Nanobody variants against a putative nickel-responsive regulator

The target was a putative nickel-responsive regulator from the TACK group: MSCLWKDIKPADTNILPMGKIIRAGVSFPEELLKSFDEIVEELNLGSRSRGIQEAMRTFISLNAWRLPGNQELAGAILIHYSHEERGLDERLIDVQHEFLDIIPSMMHIHLSEDSCLQIIVVRGKASRVRELIKELRRVGKLKQLNHLLIPTY

The starting nanobody, numbered sequentially along its chain, was: ELQLVESGGGLVQAGGSLTVSCAASGRGGRIVFMGWSRQAPGKERELVAGIDDRGRIKYADSVKGRFTISRDNAKNTLYLQMNSLKPEDTAMYYCAAYVAYDDSPGTKSMIFYWGQGTQVTVSG

Predicted complex (target, then binder):
């Protein structure tokens, strides 16, 4: 049962205020805009303006970890690494022990004989999530660390 | 699903001692870490002490030297002995556990569980 379903019903018949519409001039390299317009059409987003709004929301989401420290975030951190570095699995988990307040779960996947992926689910304040990302990067040599985080107003 | 039940909270005078405990029960999974967090009124929850499945122990700086965590593996019970208690130790104390499940070959899940908490109040 999702408590979000009850919490997001339109209690005042208005969903979240979108704010007033602002008009601004922008310029683009021609080929960038052409490629963008093709994606807008392919995804059936409706208009260039709607496509740009979606692109802006996506960019904000990808950079949500940079928001003010008290902003609540949710999402995932993906860590790709090698089995060959001794003790790396354990050190990554040890860091997570320090952040159980914001980590409800994690999944560990063997990708190949010599590589693993950890998917760490996070929910918490931006300052805590940033600290977690920082500590995870300090553990050892990672092949990649990526994250997708959204603000949870 | 793992269940965590805390007990042993209560009222104690400053300088006193108290032990809280957490009994873990449930099917499946292997507990890889257990710990104690606390939340004082108006404050954020903080991890106080933890112990992993290899017996490695960590403490928050604010409680080092005063608190001792231990585990009885036979009873699946975690303890926190709190000595030299101060009014700032007043909080709801929550047990936490990180549990590993083998989902399929090459895939593991780890899930975090909380107990409902036990209140510790330090007066004076």
């Amino acid at each position: 049962m999702s408590c979000l379903w009850k919490d997001i019903k339109p209690a005042d018949t208005n969903i979240l205020p979108m704010g007033k519409i602002i008009r601004a001039g922008v310029s683009f390299p021609e080929e960038l805009l052409k490629s963008f317009d093709e994606i807008v059409e392919e995804l059936n987003l409706g208009s260039r303006s709607r496509g740009i709004q979606e692109a802006m929301r996506t960019f904000i989401s990808l950079n949500a970890w940079r928001l003010p420290g008290n902003q609540e975030l949710a999402g995932a951190i993906l860590i790709h690494y090698s089995h060959e570095e001794r003790g790396l699995d354990e050190r990554l988990i040890d860091v997570q022990h320090e952040f159980l307040d914001i980590i409800p779960s994690m999944m560990h996947i063997h990708l190949s004989e010599d590589s693993c992926l950890q998917i760490i689910v996070v929910r918490g304040k931006a300052s805590r999530v940033r600290e977690l990302i920082k500590e995870l990067r300090r553990v050892g040599k990672l092949k990649q660390l990526n994250h997708l985080l959204i603000p949870t107003y | 699903e793992l269940q965590l039940v805390e007990s042993g909270g209560g009222l104690v005078q400053a300088g006193g001692s108290l032990t809280v405990s957490c009994a873990a029960s449930g099917r499946g999974g292997r507990i890889v870490f257990m710990g104690w967090s606390r939340q004082a009124p108006g404050k954020e929850r903080e991890l106080v002490a933890g112990i992993d499945d290899r017996g490695r122990i960590k403490y928050a700086d604010s409680v080092k030297g005063r608190f001792t965590i231990s585990r009885d593996n036979a009873k699946n019970t975690l303890y926190l002995q709190m000595n030299s208690l101060k009014p700032e130790d007043t909080a709801m104390y929550y047990c936490a556990a990180y549990v590993a499940y083998d989902d399929s070959p090459g895939t593991k899940s780890m899930i975090f569980y909380w107990g409902q908490g036990t209140q510790v109040t330090v007066s004076g």

All structures and binding outcomes here were computed predictions, not measurements.

The first design combined F33Y in CDR1 with Y98L in CDR3, and its affinity was estimated to be lower than that of the start. Originally, both rings lay against target H97 and L100, and binder Y98 also hydrogen-bonded to target Q96. Leucine cannot form that side-chain bond, but the variant could not be placed reliably on the target, so the cause remained uncertain. The starting sequence stayed as the working design.

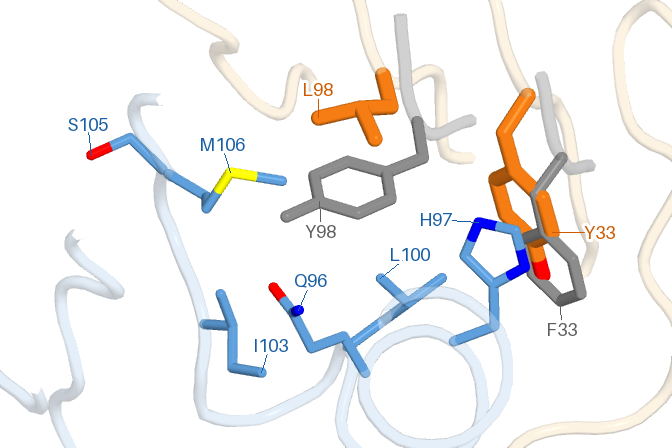
Y98L and F33Y are shown with target Q96, H97 and L100, with old side chains gray, new ones orange and target residues blue. Dashes in these pictures mark polar contacts in a single prediction; the text counts only contacts that most of the models share.

F33E, according to the model, greatly weakened the interface and was set aside. No dependable complex emerged, but a charged carboxylate was probably a poor substitute for a ring resting on target H97 and the nonpolar L100.

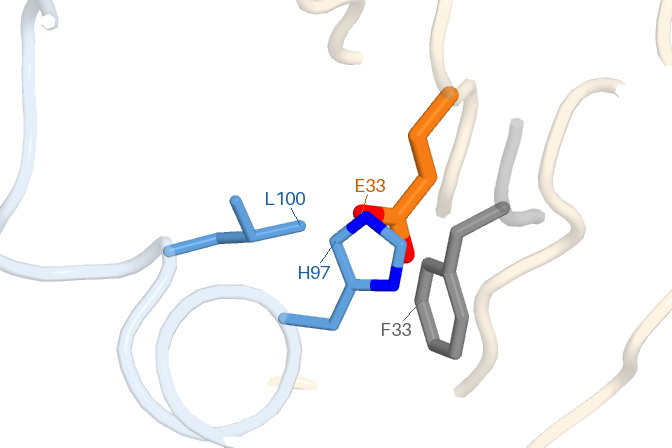
F33E is shown with target H97 and L100.

The CDR3 pair T107V and S109L registered a rise in predicted affinity. Binder T107 had contacted target M107, whereas valine reached both M107 and I109. Exchanging a hydroxyl for a methyl group plausibly suited these two hydrophobic strand residues. Binder position 109 only grazed target M106 and M107, whether serine or leucine. The contacts pointed toward valine, although neither mutation was tested alone. Both entered the working design.

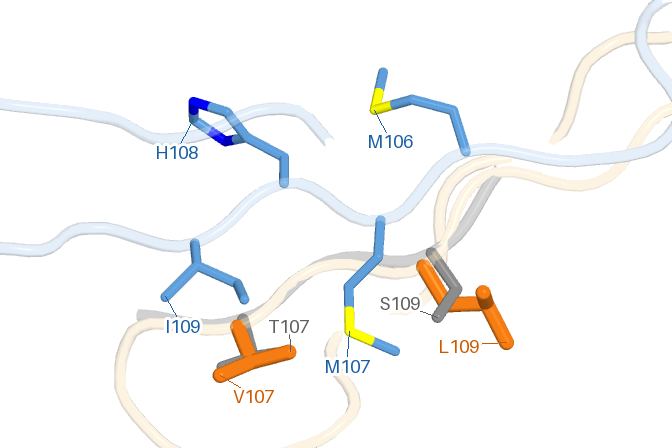
T107V and S109L are shown with target M106, M107, H108 and I109.

Relative to the working design, R56H with M110L left the predicted association about the same. In CDR2, histidine gave up the salt bridge from R56 to target D94 and found no lasting partner. Binder L110, like methionine, rested on target M106 and shared a backbone hydrogen bond with it. The salt bridge thus appeared dispensable, unless leucine offset its loss. Neither mutation was kept.

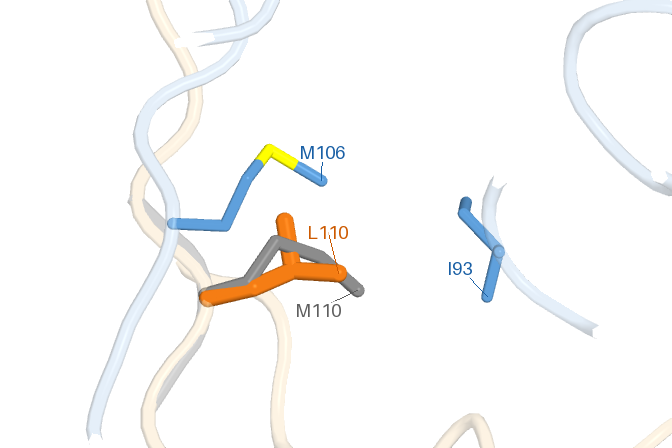
M110L is shown with target I93 and M106.

The M110Y variant's affinity was estimated to be higher than that of the working design. Methionine had engaged target M106 through both side chain and backbone. Tyrosine preserved those contacts and extended to target I93 and H108, so its broad ring probably filled the space between helix and strand more completely. M110Y was carried forward.

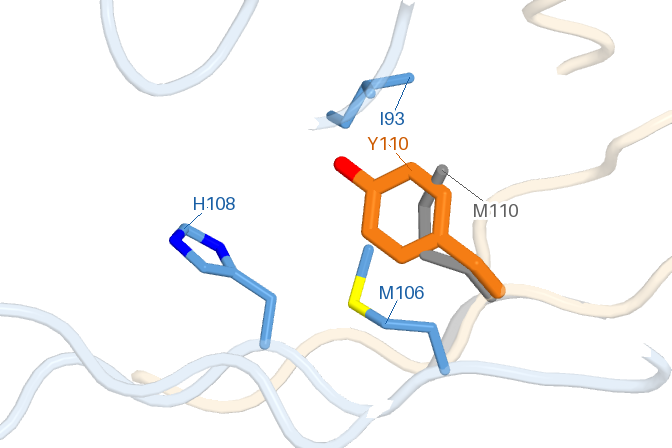
M110Y is shown with target I93, M106 and H108.

The model indicated that F33V severely weakened the interface. Valine still touched target H97 and L100, but its short, branched side chain presumably covered them less well than a flat ring. Nearby, binder Y98 shifted from target H97 to L100 and lost its hydrogen bond to Q96, while binder F112 moved from target I103 to P104. The working design retained F33.

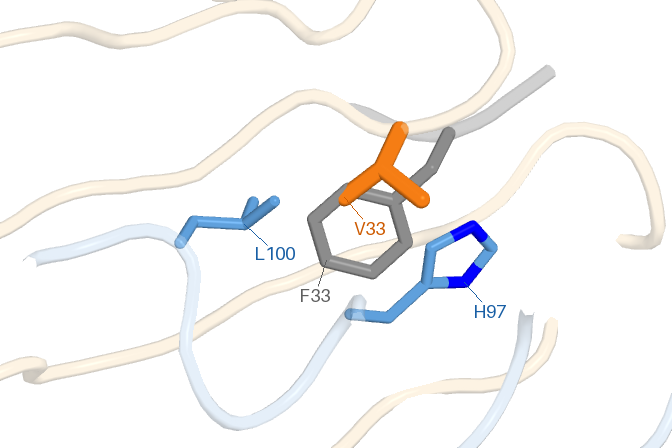
F33V is shown with target H97 and L100.

For R56L together with Y110H, predicted affinity fell sharply, and both were discarded. Leucine lost the salt bridge to target D94. Histidine kept the packing and backbone bond with target M106 but no longer reached I93 or H108, and binder Y98 lost contact with target H97. Because an earlier design had tolerated losing the same salt bridge, the smaller, more polar ring at binder 110 was the likelier cause, though the pairing left this unproven.

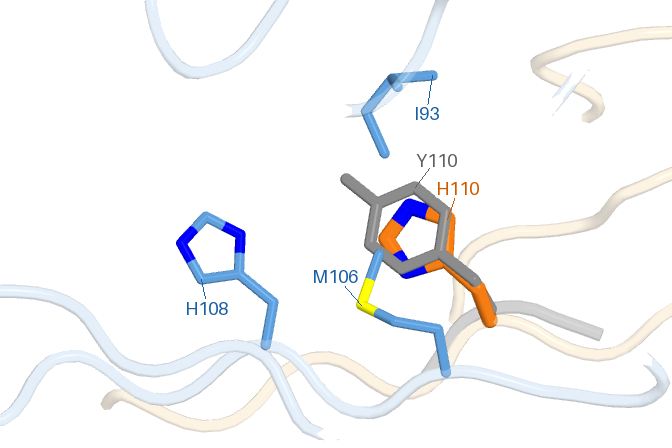
Y110H is shown with target I93, M106 and H108.

Compared with the working design, K58Y with G106F weakened the predicted association and was not adopted. Tyrosine gave up the salt bridge from binder K58 to target E98 without a stable replacement. Binder F106 kept glycine's backbone bond to target H110, but the neighboring binder V107 lost contact with target I109. The missing charge pair, the added bulk in CDR3, or both could have been responsible.

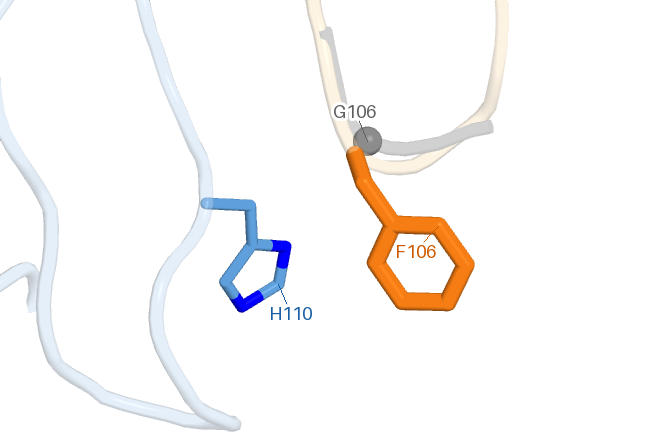
G106F is shown with target H110.

The affinity of the F33S variant was estimated to be far below that of the working design. Serine maintained contact with target H97 but lost L100, suggesting that a small polar side chain left this hydrophobic surface poorly covered. Phenylalanine stayed.

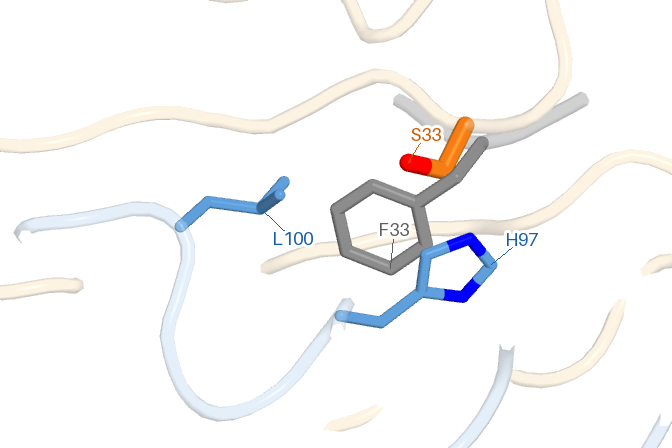
F33S is shown with target H97 and L100.

In the model, F33Y with F112L left the interface about as strong as before. Tyrosine lay on target H97 and L100 as phenylalanine had, consistent with a need for an aromatic ring. This also cast suspicion on Y98L in the first design. Binder L112 kept the contact with target L100 and the backbone bond to P104, while its packing moved from I103 to P104. Target L100 gained contact with binder Y98 and lost it with binder W114. Neither mutation was retained.

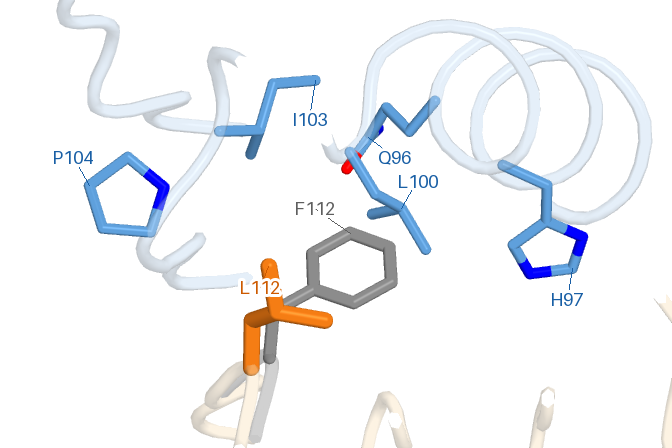
F112L is shown with target L100, I103 and P104.

K108E with Y110F registered essentially no change in predicted affinity and was not carried forward. Glutamate preserved lysine's backbone bond to target H108 and added another hydrogen bond to that residue, without evident benefit. Binder F110 reproduced tyrosine's contacts with target I93, M106 and H108, suggesting that the ring mattered more than its hydroxyl.

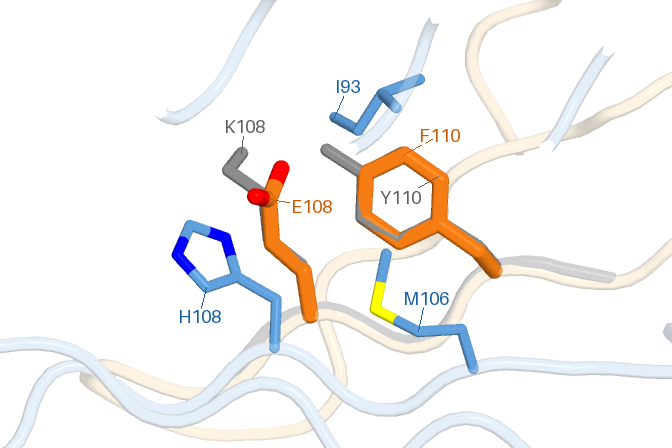
Y110F and K108E are shown with target I93, M106 and H108.

Relative to the working design, G106A did not appreciably alter the predicted association. Alanine made the same backbone hydrogen bond to target H110, so there appeared to be room for a methyl group but nothing for it to gain. Glycine remained.

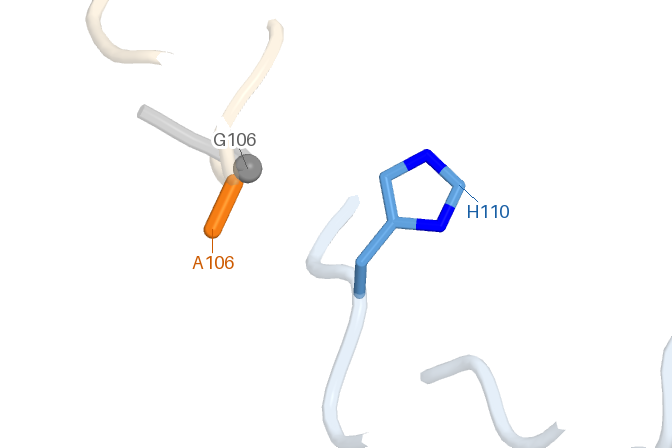
G106A is shown with target H110.

The L109F variant's estimated affinity was close to that of the working design. Where leucine had only brushed target M106 and M107, phenylalanine settled against M107, and binder L47 in the framework gained contact with target E98. The added contacts brought no clear advantage, and leucine was kept.

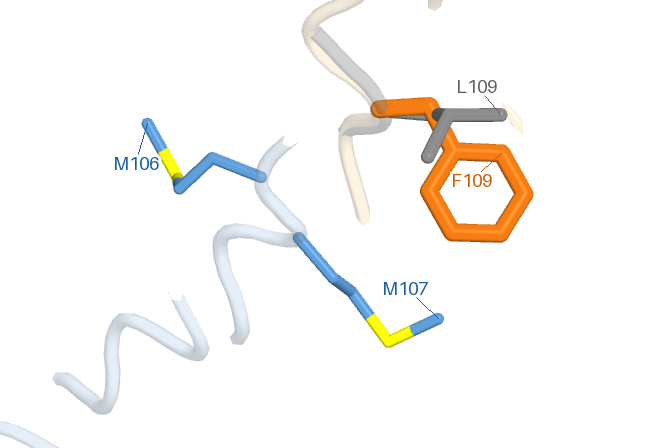
L109F is shown with target M106 and M107.

The model found that F33Q greatly weakened the interface, and it was rejected. Glutamine still reached target H97 and L100, but binder Y98 lost its bond to target Q96 and its contact with H97, and binder Y110 withdrew from target I93. New packing elsewhere, including binder Y98 on target L100, did not compensate. A flexible amide apparently could neither replace the ring nor support the surrounding aromatic residues as well.

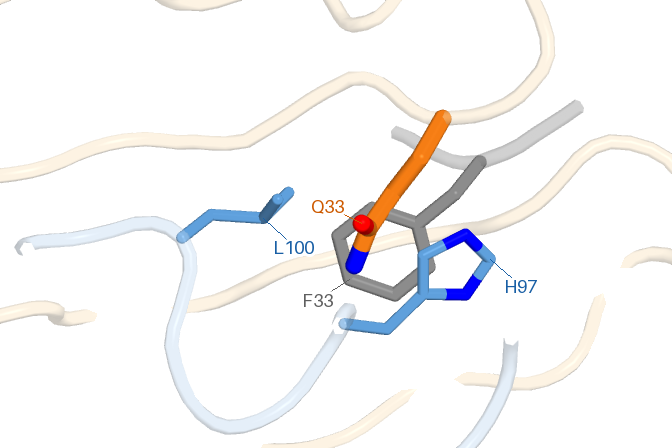
F33Q is shown with target H97 and L100.

With L109W, predicted affinity stayed level. Tryptophan pressed against target M106 and M107, which leucine had scarcely reached, so extra hydrophobic contact at this position again seemed to count for little. The working design was unchanged.

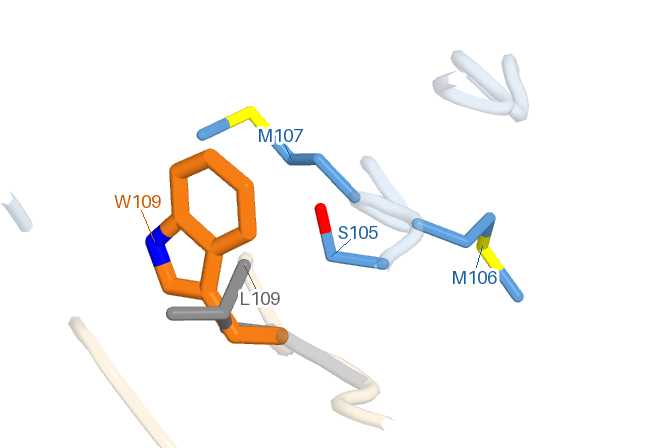
L109W is shown with target S105, M106 and M107.

Set against the working design, V107I with L109K made little difference to the predicted association. Isoleucine covered target M107 and I109 as valine had, while lysine, like leucine, only skimmed target M106 and M107. Tolerance of a charge suggested that binder 109 was largely exposed to solvent. Neither mutation was taken up.

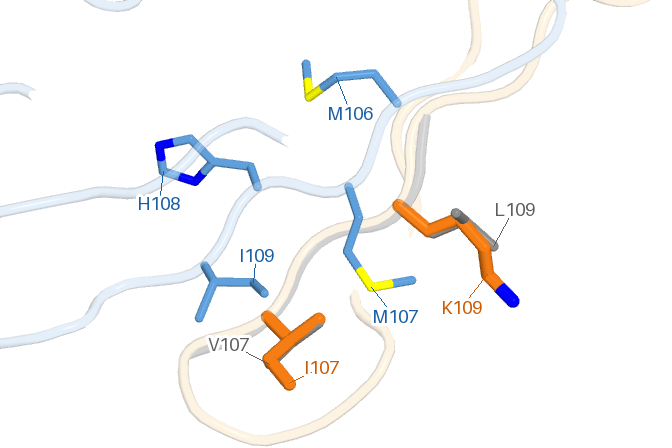
V107I and L109K are shown with target M106, M107, H108 and I109.

The F112P variant's affinity was estimated to exceed that of the working design, and the mutation was kept. Phenylalanine had contacted target L100 and I103 and donated a backbone hydrogen bond to P104. Proline, which has no amide hydrogen, lost that bond and lay against target L100 and P104. Elsewhere, binder L47 and R56 gained contact with target E98 and E90, respectively, although binder D52 approached the like-charged target E90 and binder Y98 left target H97. These mixed changes did not clearly explain the gain. Proline may have helped hold CDR3 in its bound shape.

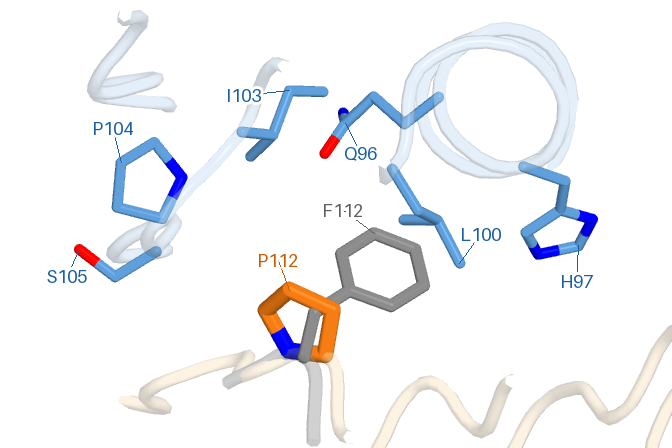
F112P is shown with target L100, I103 and P104.

The best design overall carried T107V, S109L, M110Y and F112P. Its interface was modeled with confidence, and it was predicted to bind far better than the start. Its sequence was: ELQLVESGGGLVQAGGSLTVSCAASGRGGRIVFMGWSRQAPGKERELVAGIDDRGRIKYADSVKGRFTISRDNAKNTLYLQMNSLKPEDTAMYYCAAYVAYDDSPGVKLYIPYWGQGTQVTVSG

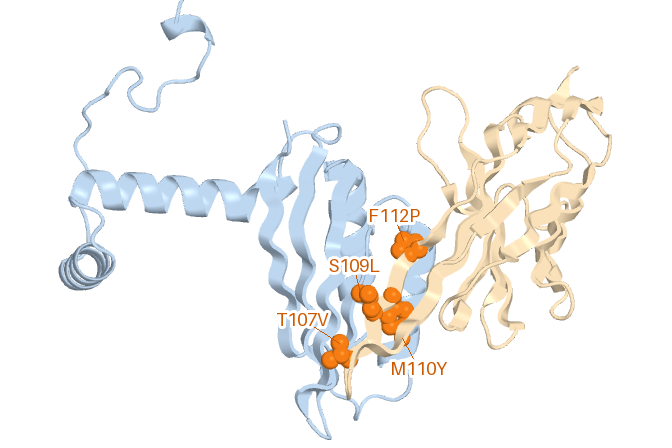
The final complex is shown with the target pale blue, the binder pale orange and the side chains that differ from the start as orange spheres.

Taken together, the predictions favored a binder that paired its CDR3 backbone with the target strand at M106, H108 and H110 and covered the adjoining nonpolar surface. The clearest preference was for an aromatic ring at binder 33, over target H97 and L100. Tyrosine appeared acceptable in place of phenylalanine, whereas valine, serine, glutamine and glutamate were all heavily penalized. Binder 110 favored tyrosine or phenylalanine spanning target I93, M106 and H108. Valine or isoleucine suited binder 107, against target M107 and I109, and proline was preferred at binder 112, against target L100 and P104. Binder 109 accepted varied side chains, with no reward for bulk beyond leucine.

On the less certain evidence of paired mutations, the predictions also favored keeping binder Y98 for its hydrogen bond to target Q96, a positive charge at binder 58 opposite target E98, and a small residue at binder 106, while avoiding histidine at binder 110. Binder R54 and R56 complemented the acidic target residues E90 and D94, although the R56 salt bridge appeared to matter less than the aromatic packing.